An isoleucine on a strand of the target, a bacterial FMN-binding protein with a flavin reductase domain, offers a binder both a hydrophobic side chain and a backbone available for hydrogen bonding. The binder examined here is a 124-residue nanobody (VHH), numbered sequentially rather than by an antibody scheme. All complexes are modelled, and all binding outcomes are predictions drawn from them, not measurements.

Target sequence: MLKVIKPEAILDNPFKLIGKDQMLITACTKKISDDGNIITGRPNTMTANWGGLGVLWNKNVATVYIRPSRYTKEIIDETDTFSLSFLPERYKTALDYCGCHSGRNEDKFRATKLDVEYMNGTPWIKQARLVLFCQKLYSQELDSFKFVEEKVCNQFYRKNDFHTIYIGEITKVLAESRDLK

Starting nanobody: EVQLLESGGGEVQPGGSLRLSCAASGFTISYYFVSWYRQAPGKQREWVSIILTDGQTGYAESVKGRFTISRDNAKNTLYLQMSSLRAEDTAVYYCARLVETFSPDITEKDMAYWGQGTLVTVKP

Co-folded model of the target and the binder:
Amino acid sequence: MLKVIKPEAILDNPFKLIGKDQMLITACTKKISDDGNIITGRPNTMTANWGGLGVLWNKNVATVYIRPSRYTKEIIDETDTFSLSFLPERYKTALDYCGCHSGRNEDKFRATKLDVEYMNGTPWIKQARLVLFCQKLYSQELDSFKFVEEKVCNQFYRKNDFHTIYIGEITKVLAESRDLK
Amino acid sequence: EVQLLESGGGEVQPGGSLRLSCAASGFTISYYFVSWYRQAPGKQREWVSIILTDGQTGYAESVKGRFTISRDNAKNTLYLQMSSLRAEDTAVYYCARLVETFSPDITEKDMAYWGQGTLVTVKP
Repeated sequence: MLKVIKPEAILDNPFKLIGKDQMLITACTKKISDDGNIITGRPNTMTANWGGLGVLWNKNVATVYIRPSRYTKEIIDETDTFSLSFLPERYKTALDYCGCHSGRNEDKFRATKLDVEYMNGTPWIKQARLVLFCQKLYSQELDSFKFVEEKVCNQFYRKNDFHTIYIGEITKVLAESRDLK
Repeated sequence: EVQLLESGGGEVQPGGSLRLSCAASGFTISYYFVSWYRQAPGKQREWVSIILTDGQTGYAESVKGRFTISRDNAKNTLYLQMSSLRAEDTAVYYCARLVETFSPDITEKDMAYWGQGTLVTVKP
């Protein structure tokens, strides 16, 4: 059962949480109907293993990186919120799938049997053990002229496909109860 | 506790303008969808305008081009600038905030926090 906790109560080591366990970045667009209802567009998710958790501008923030070729970038650029879902290890196959397939032409949720839930119009993954709800604060494409170590640029950006950095304020955290440990 | 306090209503001549304010406390206004509704005497409450967390706005057809919703995040305040007012705009105006919802679509029934209202009267 997931409970609301403060970001400061997250106990996971972020290097393992993000770099090893990986996360699902999930977003959808929103549209206001003629009668004032808010209709969410089709949600999409992608697997990511690069990111960060920290403090910036006196806010608890998450940082994510998205290449221009990813379908999720088109969605996240057109909306203000996204979620980061961290799943138990038994879902590793689903994470591999979401990292290797595009949601542009298929329904990844059907393919992986992952279930989408919502929090105030922000989609998230029901199977997660930890969810961070993020409101975008800043985005910037990595600037090729700012690489101090040129080898990093040459190794990861031969096709000029620089990641865009997204910094989001963590506005809500859902986590499994620690009392069961 | 969540509180919403409307102000700025009053009497105005047809064609006139008013600016309504809704001061929010107990929550950060930019984290929620916030709306204006109105209720004329003897009528059902109707949606007027909404602003989303990304600044996207929507308006009921009857007020498009005459009303503008905005917010000031530093003051935690929602505004409704009304112009070209008509007799049919006479109503009590309410601001409303979404209750936390897990539904994919959001409707009026998901608005659980309401102010007490401010009366706008457009004289004949």

That isoleucine, Ile38, and nearby Ile32 form a target patch covered by binder Phe33, Trp47, Ile50, Leu52 and Ile106. CDR1 also reaches target Gln135 and Glu169, CDR2 meets Asp80, and CDR3 runs along Asn37 to Thr40 and Tyr118 to Asn120. Each binder mutant is compared with the parent, the best design up to that point.

The Phe33Tyr+Leu52Asp mutant is predicted to underperform the parent by a wide margin. In the parent, Phe33 of CDR1 rests on target Lys30 and Ile38, and Leu52 of CDR2 on Ile32 and Ile38. The mutant cannot be placed reliably, so its contacts are unknown. Burying a carboxylate against isoleucines is a plausible cost, although the mutations are not separated here.

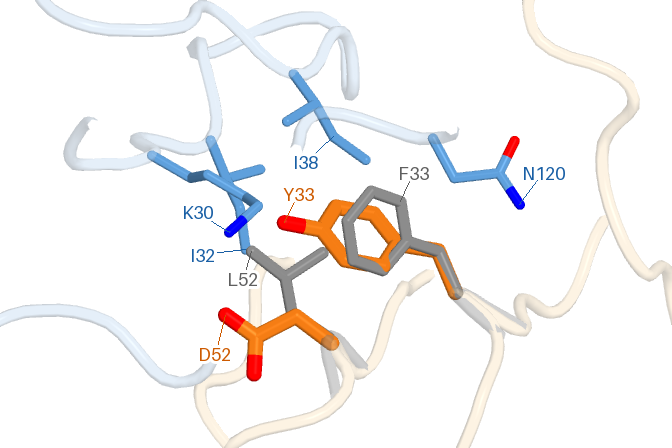
Phe33Tyr+Leu52Asp laid onto the parent's pose near target Lys30, Ile32, Ile38 and Asn120, with old side chains gray, new ones orange and target residues blue. The close-ups each come from a single predicted structure, whose polar contacts are dashed; the text follows the consensus of the predictions, so the two can differ.

For Phe33Asn+Phe102Tyr, predicted affinity is sharply down, and no dependable complex emerges. Asparagine is smaller and more polar than the ring that covers target Lys30 and Ile38, while tyrosine adds a hydroxyl to the CDR3 ring lying on target Met119. Either could disturb nonpolar packing.

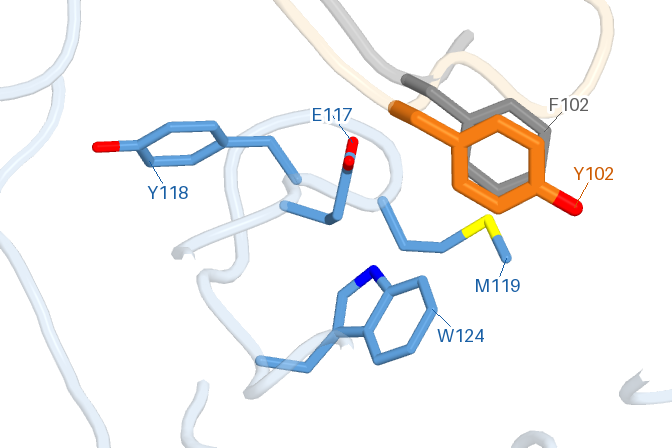
Phe102Tyr with target Glu117, Tyr118, Met119 and Trp124.

The computed binding call for Gly58Tyr+Ile106Val is a large loss. Gly58 of CDR2 grazes target Ile32, whereas Ile106 of CDR3 pairs its backbone with target Ile38 and packs against Ile38 and Asn120. The mutant's pose is uncertain, but tyrosine may crowd the first site and valine may underfill the second.

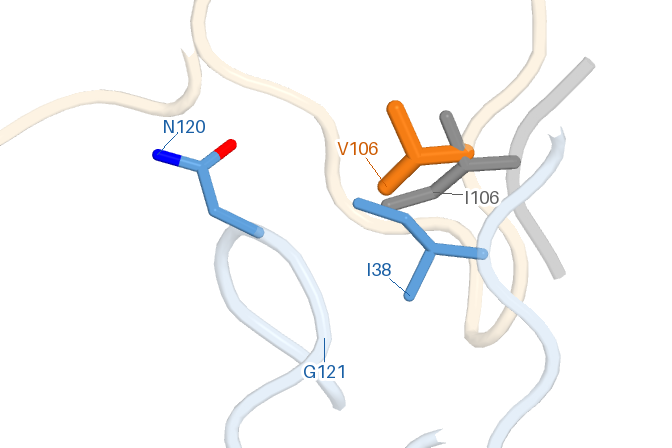
Ile106Val with target Ile38, Asn120 and Gly121.

Carrying Leu52Trp+Pro104Ile, the binder forms a far weaker modelled interaction than the parent, with no trustworthy pose. Tryptophan may be too bulky for leucine's place on target Ile32 and Ile38. Pro104 of CDR3 lies against target Tyr118 and hydrogen-bonds through its backbone to Thr40, an arrangement that could loosen without the proline ring.

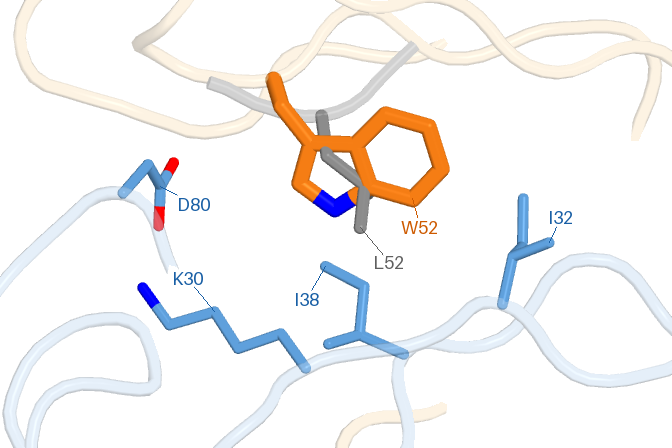
Leu52Trp with target Lys30, Ile32, Ile38 and Asp80.

Ile106Pro+Thr107Glu gives a large loss of predicted affinity and leaves the binding geometry unresolved. Proline lacks an amide hydrogen and restricts the chain, so it could break the backbone pairing with target Ile38. Glutamate also brings a charge to where Thr107 leans on target Asn37.

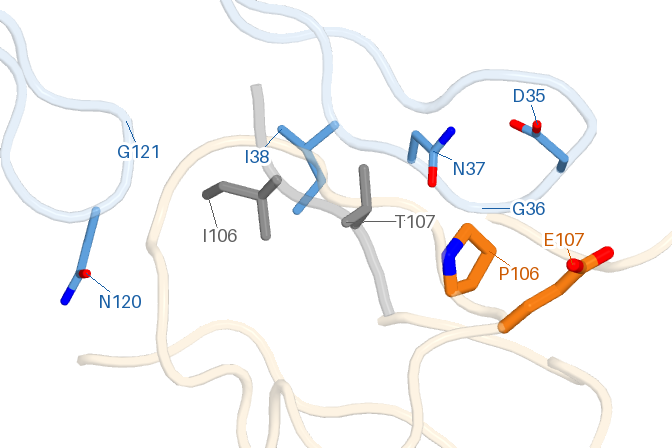
Ile106Pro+Thr107Glu laid onto the parent's pose near target Asp35 to Ile38, Asn120 and Gly121.

The Asp54Glu+Phe102Leu mutant is expected to bind on par with the parent, which is retained. Like Asp54, Glu54 in CDR2 touches and hydrogen-bonds to target Asp80, so the like charges remain close. Leu102 only brushes target Glu117, Tyr118 and Met119, yet giving up phenylalanine's firmer contact with Met119 has no evident cost in this pair.

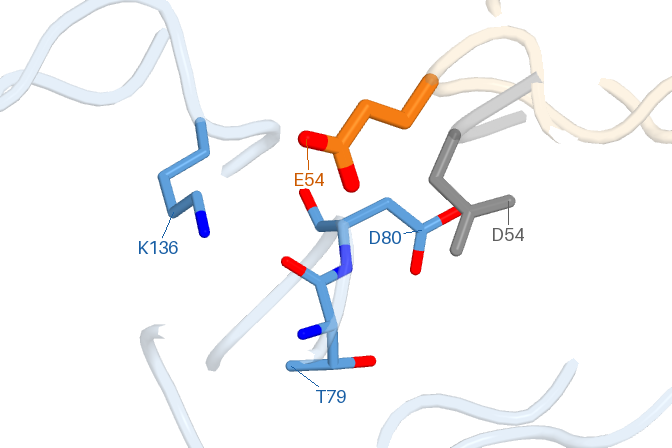
Asp54Glu with target Thr79, Asp80 and Lys136.

The Ser103Trp+Asp105Val mutant is predicted to outperform the parent and replaces it. Position 103 of CDR3 skims target Tyr118 with either side chain. Asp105 packs against target Ile39 and hydrogen-bonds to the Thr40 backbone, whereas Val105 makes only light contact with Asn37 to Ile39. Elsewhere, binder Pro104 gains a backbone pairing with Thr40 and Phe33 reaches Asn120, while Trp47 leaves Ile32. The benefit may therefore be indirect, arising from how the loop settles.

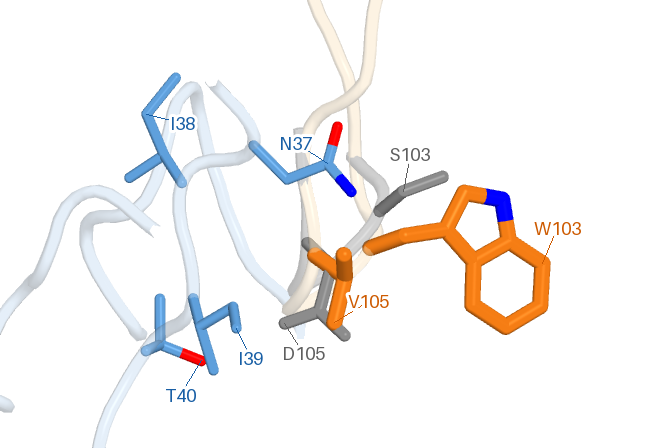
Ser103Trp+Asp105Val with target Asn37, Ile38, Ile39 and Thr40.

For Pro104Glu+Glu108Pro, predicted affinity falls steeply. Glu104 still touches target Tyr118 and hydrogen-bonds to Thr40, but the backbone-to-backbone bond with Thr40 disappears. Position 108, previously without a stable contact, now just reaches target Asn37. Removing one proline and adding another may reshape CDR3.

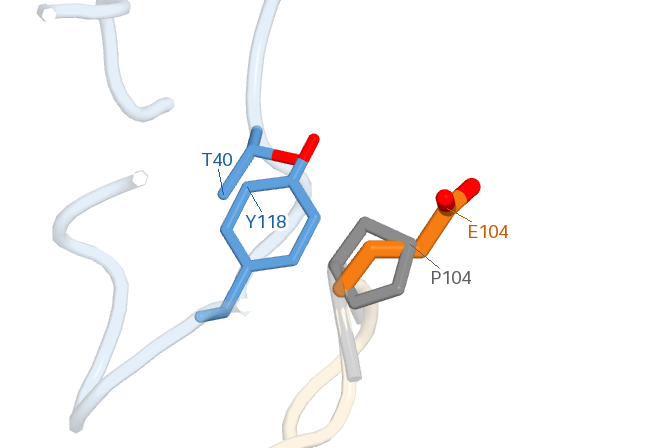
Pro104Glu with target Thr40 and Tyr118.

The computed call for Pro104Gln is a loss of binding. Glutamine keeps the contact with target Tyr118 and adds a side-chain hydrogen bond to Thr40, and binder Trp47 regains Ile32. Like glutamate, however, it forfeits the backbone pairing with Thr40. This single mutation suggests that the shape proline imposes is worth more than an added polar contact.

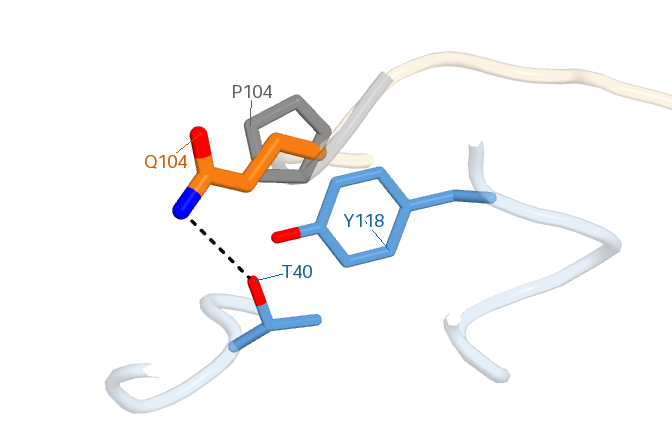
Pro104Gln with target Thr40 and Tyr118.

Carrying Phe102Val, the binder is predicted to hold the target far more weakly than the parent does. Packing against target Met119 gives way to a glancing contact with Tyr118. Binder Thr101 and Ile106 both lose their hold on target Asn120, and new contacts from Tyr32 to Asn120 and Phe33 to Gly121 do not compensate. Since leucine is tolerated alongside Asp54Glu, the likely problem is valine's short, β-branched shape more than the missing ring.

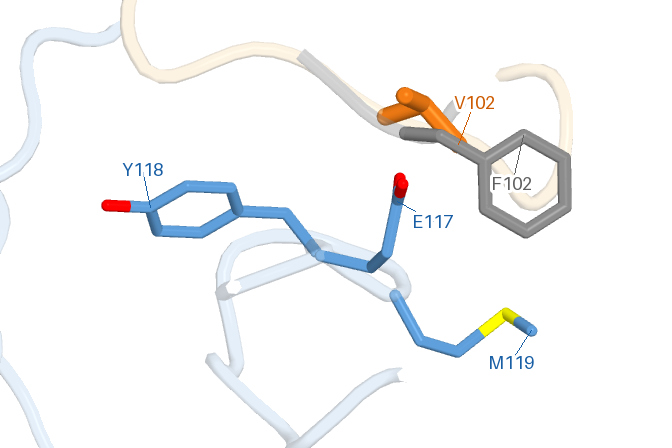
Phe102Val with target Glu117, Tyr118 and Met119.

Trp103Ser gives a gain in predicted affinity and is carried forward. Serine, like tryptophan, scarcely meets target Tyr118, and binder Trp47 returns to target Ile32, so local contacts explain little. The new parent differs from the start only by Asp105Val, which identifies valine as the useful half of the earlier pair.

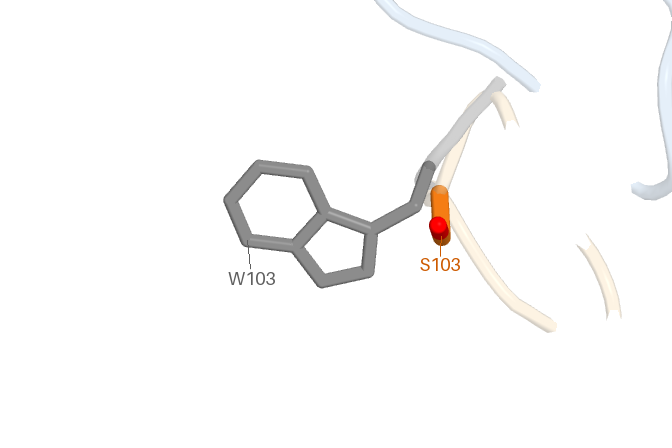
Trp103Ser, with no target residue near enough to draw.

The Gly58Ile mutant is expected to bind much more weakly than the parent. Isoleucine packs against target Ile32, which glycine hardly reaches, and binder Trp47 picks up Asp34. However, binder Leu52 loses target Ile38, Phe33 loses Asn120, and Asp54 loses its backbone hydrogen bond to Asp80. Bulk here appears to displace neighbouring contacts, consistent with the result for the pair containing Gly58Tyr.

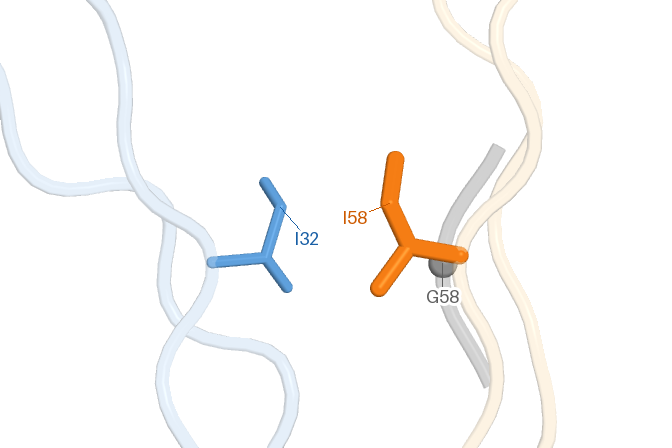
Gly58Ile with target Ile32, the parent laid onto the mutant's pose.

The Thr53Lys+Gln56Leu mutant is predicted to underperform the parent. In CDR2, Thr53 hydrogen-bonds to target Asp80 and Gln56 to the backbone of target Lys30. Lys53 instead lies against Asp80 and Gln135 without forming a salt bridge, and Leu56 against Ile32. Binder Asp54 also loses its bond to Asp80, and Phe33 its contact with Asn120. Packing seems a poor substitute for these hydrogen bonds, though neither mutation is tested alone.

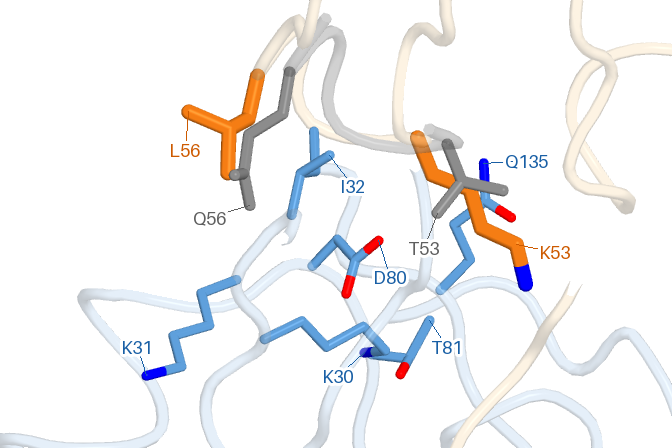
Thr53Lys+Gln56Leu with target Lys30 to Ile32, Asp80, Thr81 and Gln135.

For Tyr31Arg+Val99Gly, predicted affinity is up, and both mutations pass into the parent. Tyr31 of CDR1 hydrogen-bonds to target Glu169 and packs against it and Thr171. Arg31 forms a salt bridge with Glu169 and both touches and hydrogen-bonds to Gln135, despite the nearby positive charge of target Lys59. In CDR3, Gly99 makes a backbone hydrogen bond to target Asn120, which valine only grazes. Binder Ser30 loses its bond to Gln135, and Phe33 its contact with Asn120. Charge pairing, glycine's backbone freedom or both could account for the gain.

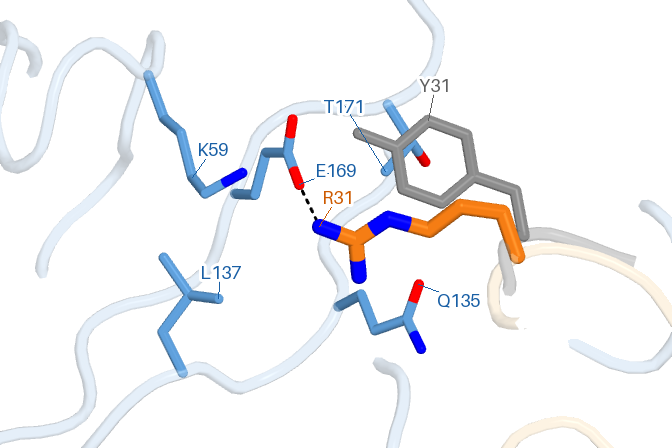
Tyr31Arg with target Lys59, Gln135, Leu137, Glu169 and Thr171.

The computed binding call for Phe33Tyr is essentially no change, and phenylalanine stays. Tyrosine remains on target Ile38 and adds hydrogen bonds to Lys30 and Asp80. Among other shifts, binder Asp54 loses its bond to Asp80 and Arg31 its bond to Gln135, so the exchanges may cancel. This tolerance points to Leu52Asp as the likelier liability in the first mutant, although the parent has since changed.

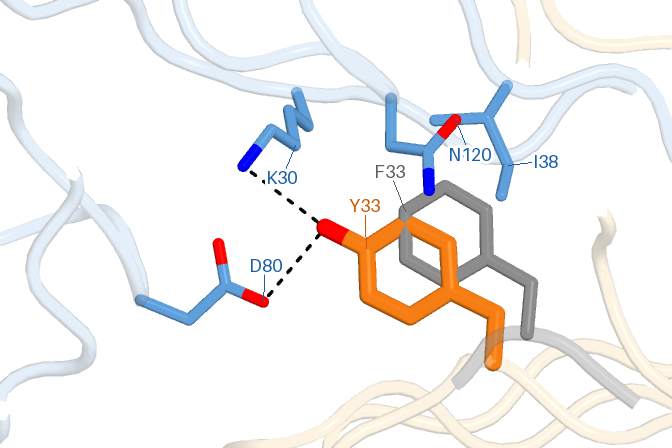
Phe33Tyr with target Lys30, Ile38, Asp80 and Asn120.

Carrying Thr101Phe+Val105Tyr, the binder forms a much weaker predicted interaction than the parent. The backbone of Thr101 hydrogen-bonds to target Asn120, whereas Phe101 merely skirts Tyr118 and Met119. Binder Gly99 also loses Asn120, and Glu100 slips off Met119. Tyr105 hydrogen-bonds to target Asn37 and packs against it and Ile39, but the disruption around Asn120 probably outweighs these additions.

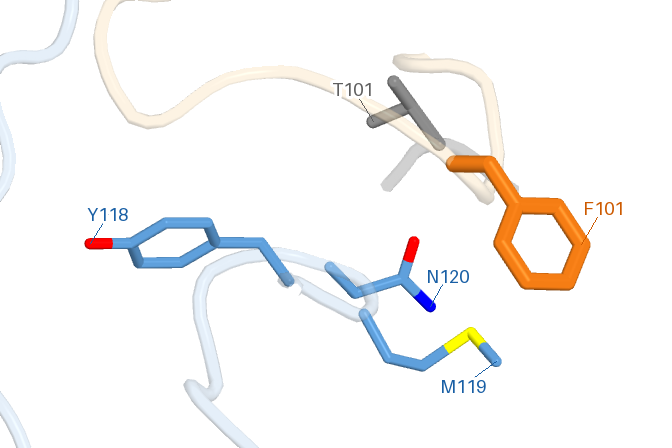
Thr101Phe with target Tyr118, Met119 and Asn120.

Glu108Ala leaves predicted affinity at about parity and is not adopted. Glutamate has no persistent target contact, and alanine only brushes target Asn37, while binder Arg31 trades its hydrogen bond to Gln135 for contact with Thr171. The side chain at this edge of CDR3 appears to contribute little.

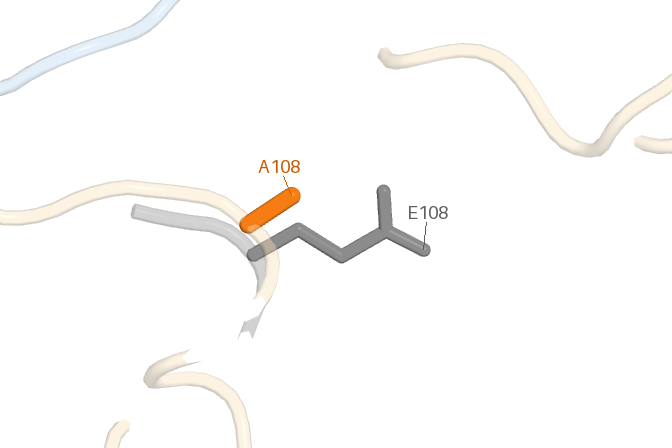
Glu108Ala, with no target residue within drawing range.

The best design of the series carries Tyr31Arg+Val99Gly+Asp105Val. It is predicted to bind far better than the start, and its interface is modelled with confidence.

Final nanobody: EVQLLESGGGEVQPGGSLRLSCAASGFTISRYFVSWYRQAPGKQREWVSIILTDGQTGYAESVKGRFTISRDNAKNTLYLQMSSLRAEDTAVYYCARLGETFSPVITEKDMAYWGQGTLVTVKP

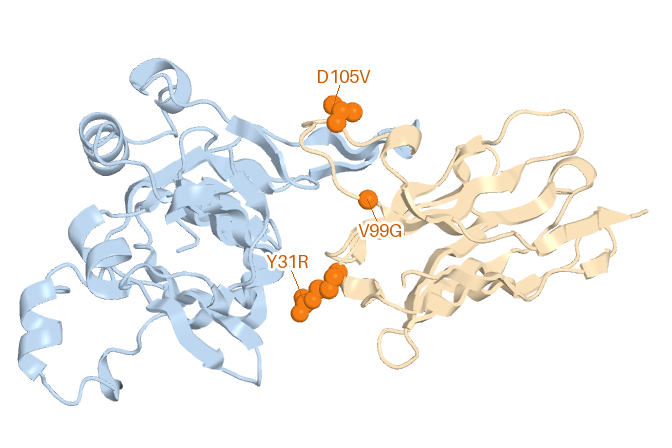
The final complex, with the target pale blue, the binder pale orange and side chains that differ from the start as orange spheres.

Against this target, the predictions favor a hydrophobic cover for Ile32 and Ile38, supplied by binder Phe33, Trp47, Ile50, Leu52 and Ile106, with tyrosine acceptable at 33 and glycine leaving room at 58. They also favor a CDR3 whose backbone bonds to the target: Gly99 and Thr101 to Asn120, Phe102 to Tyr118, Pro104 to Thr40 and Ile106 to Ile38. That loop fares best with a sizeable hydrophobic residue at 102, serine over tryptophan at 103, proline at 104 and valine over aspartate at 105. Around this core, the preferred design pairs binder Arg31 with target Glu169 and binder Glu100 with target Lys172, and keeps hydrogen-bonding side chains at 53 and 56 for target Asp80 and Lys30. The predictions disfavor bulk at 58, valine at 102 and replacement of Pro104. On the less certain evidence of paired mutations, they also disfavor charge or bulk at 52, a small polar residue at 33, an aromatic at 101, and valine or proline at 106. New side-chain contacts generally bring no predicted benefit when they come at the expense of the backbone pairing along CDR3.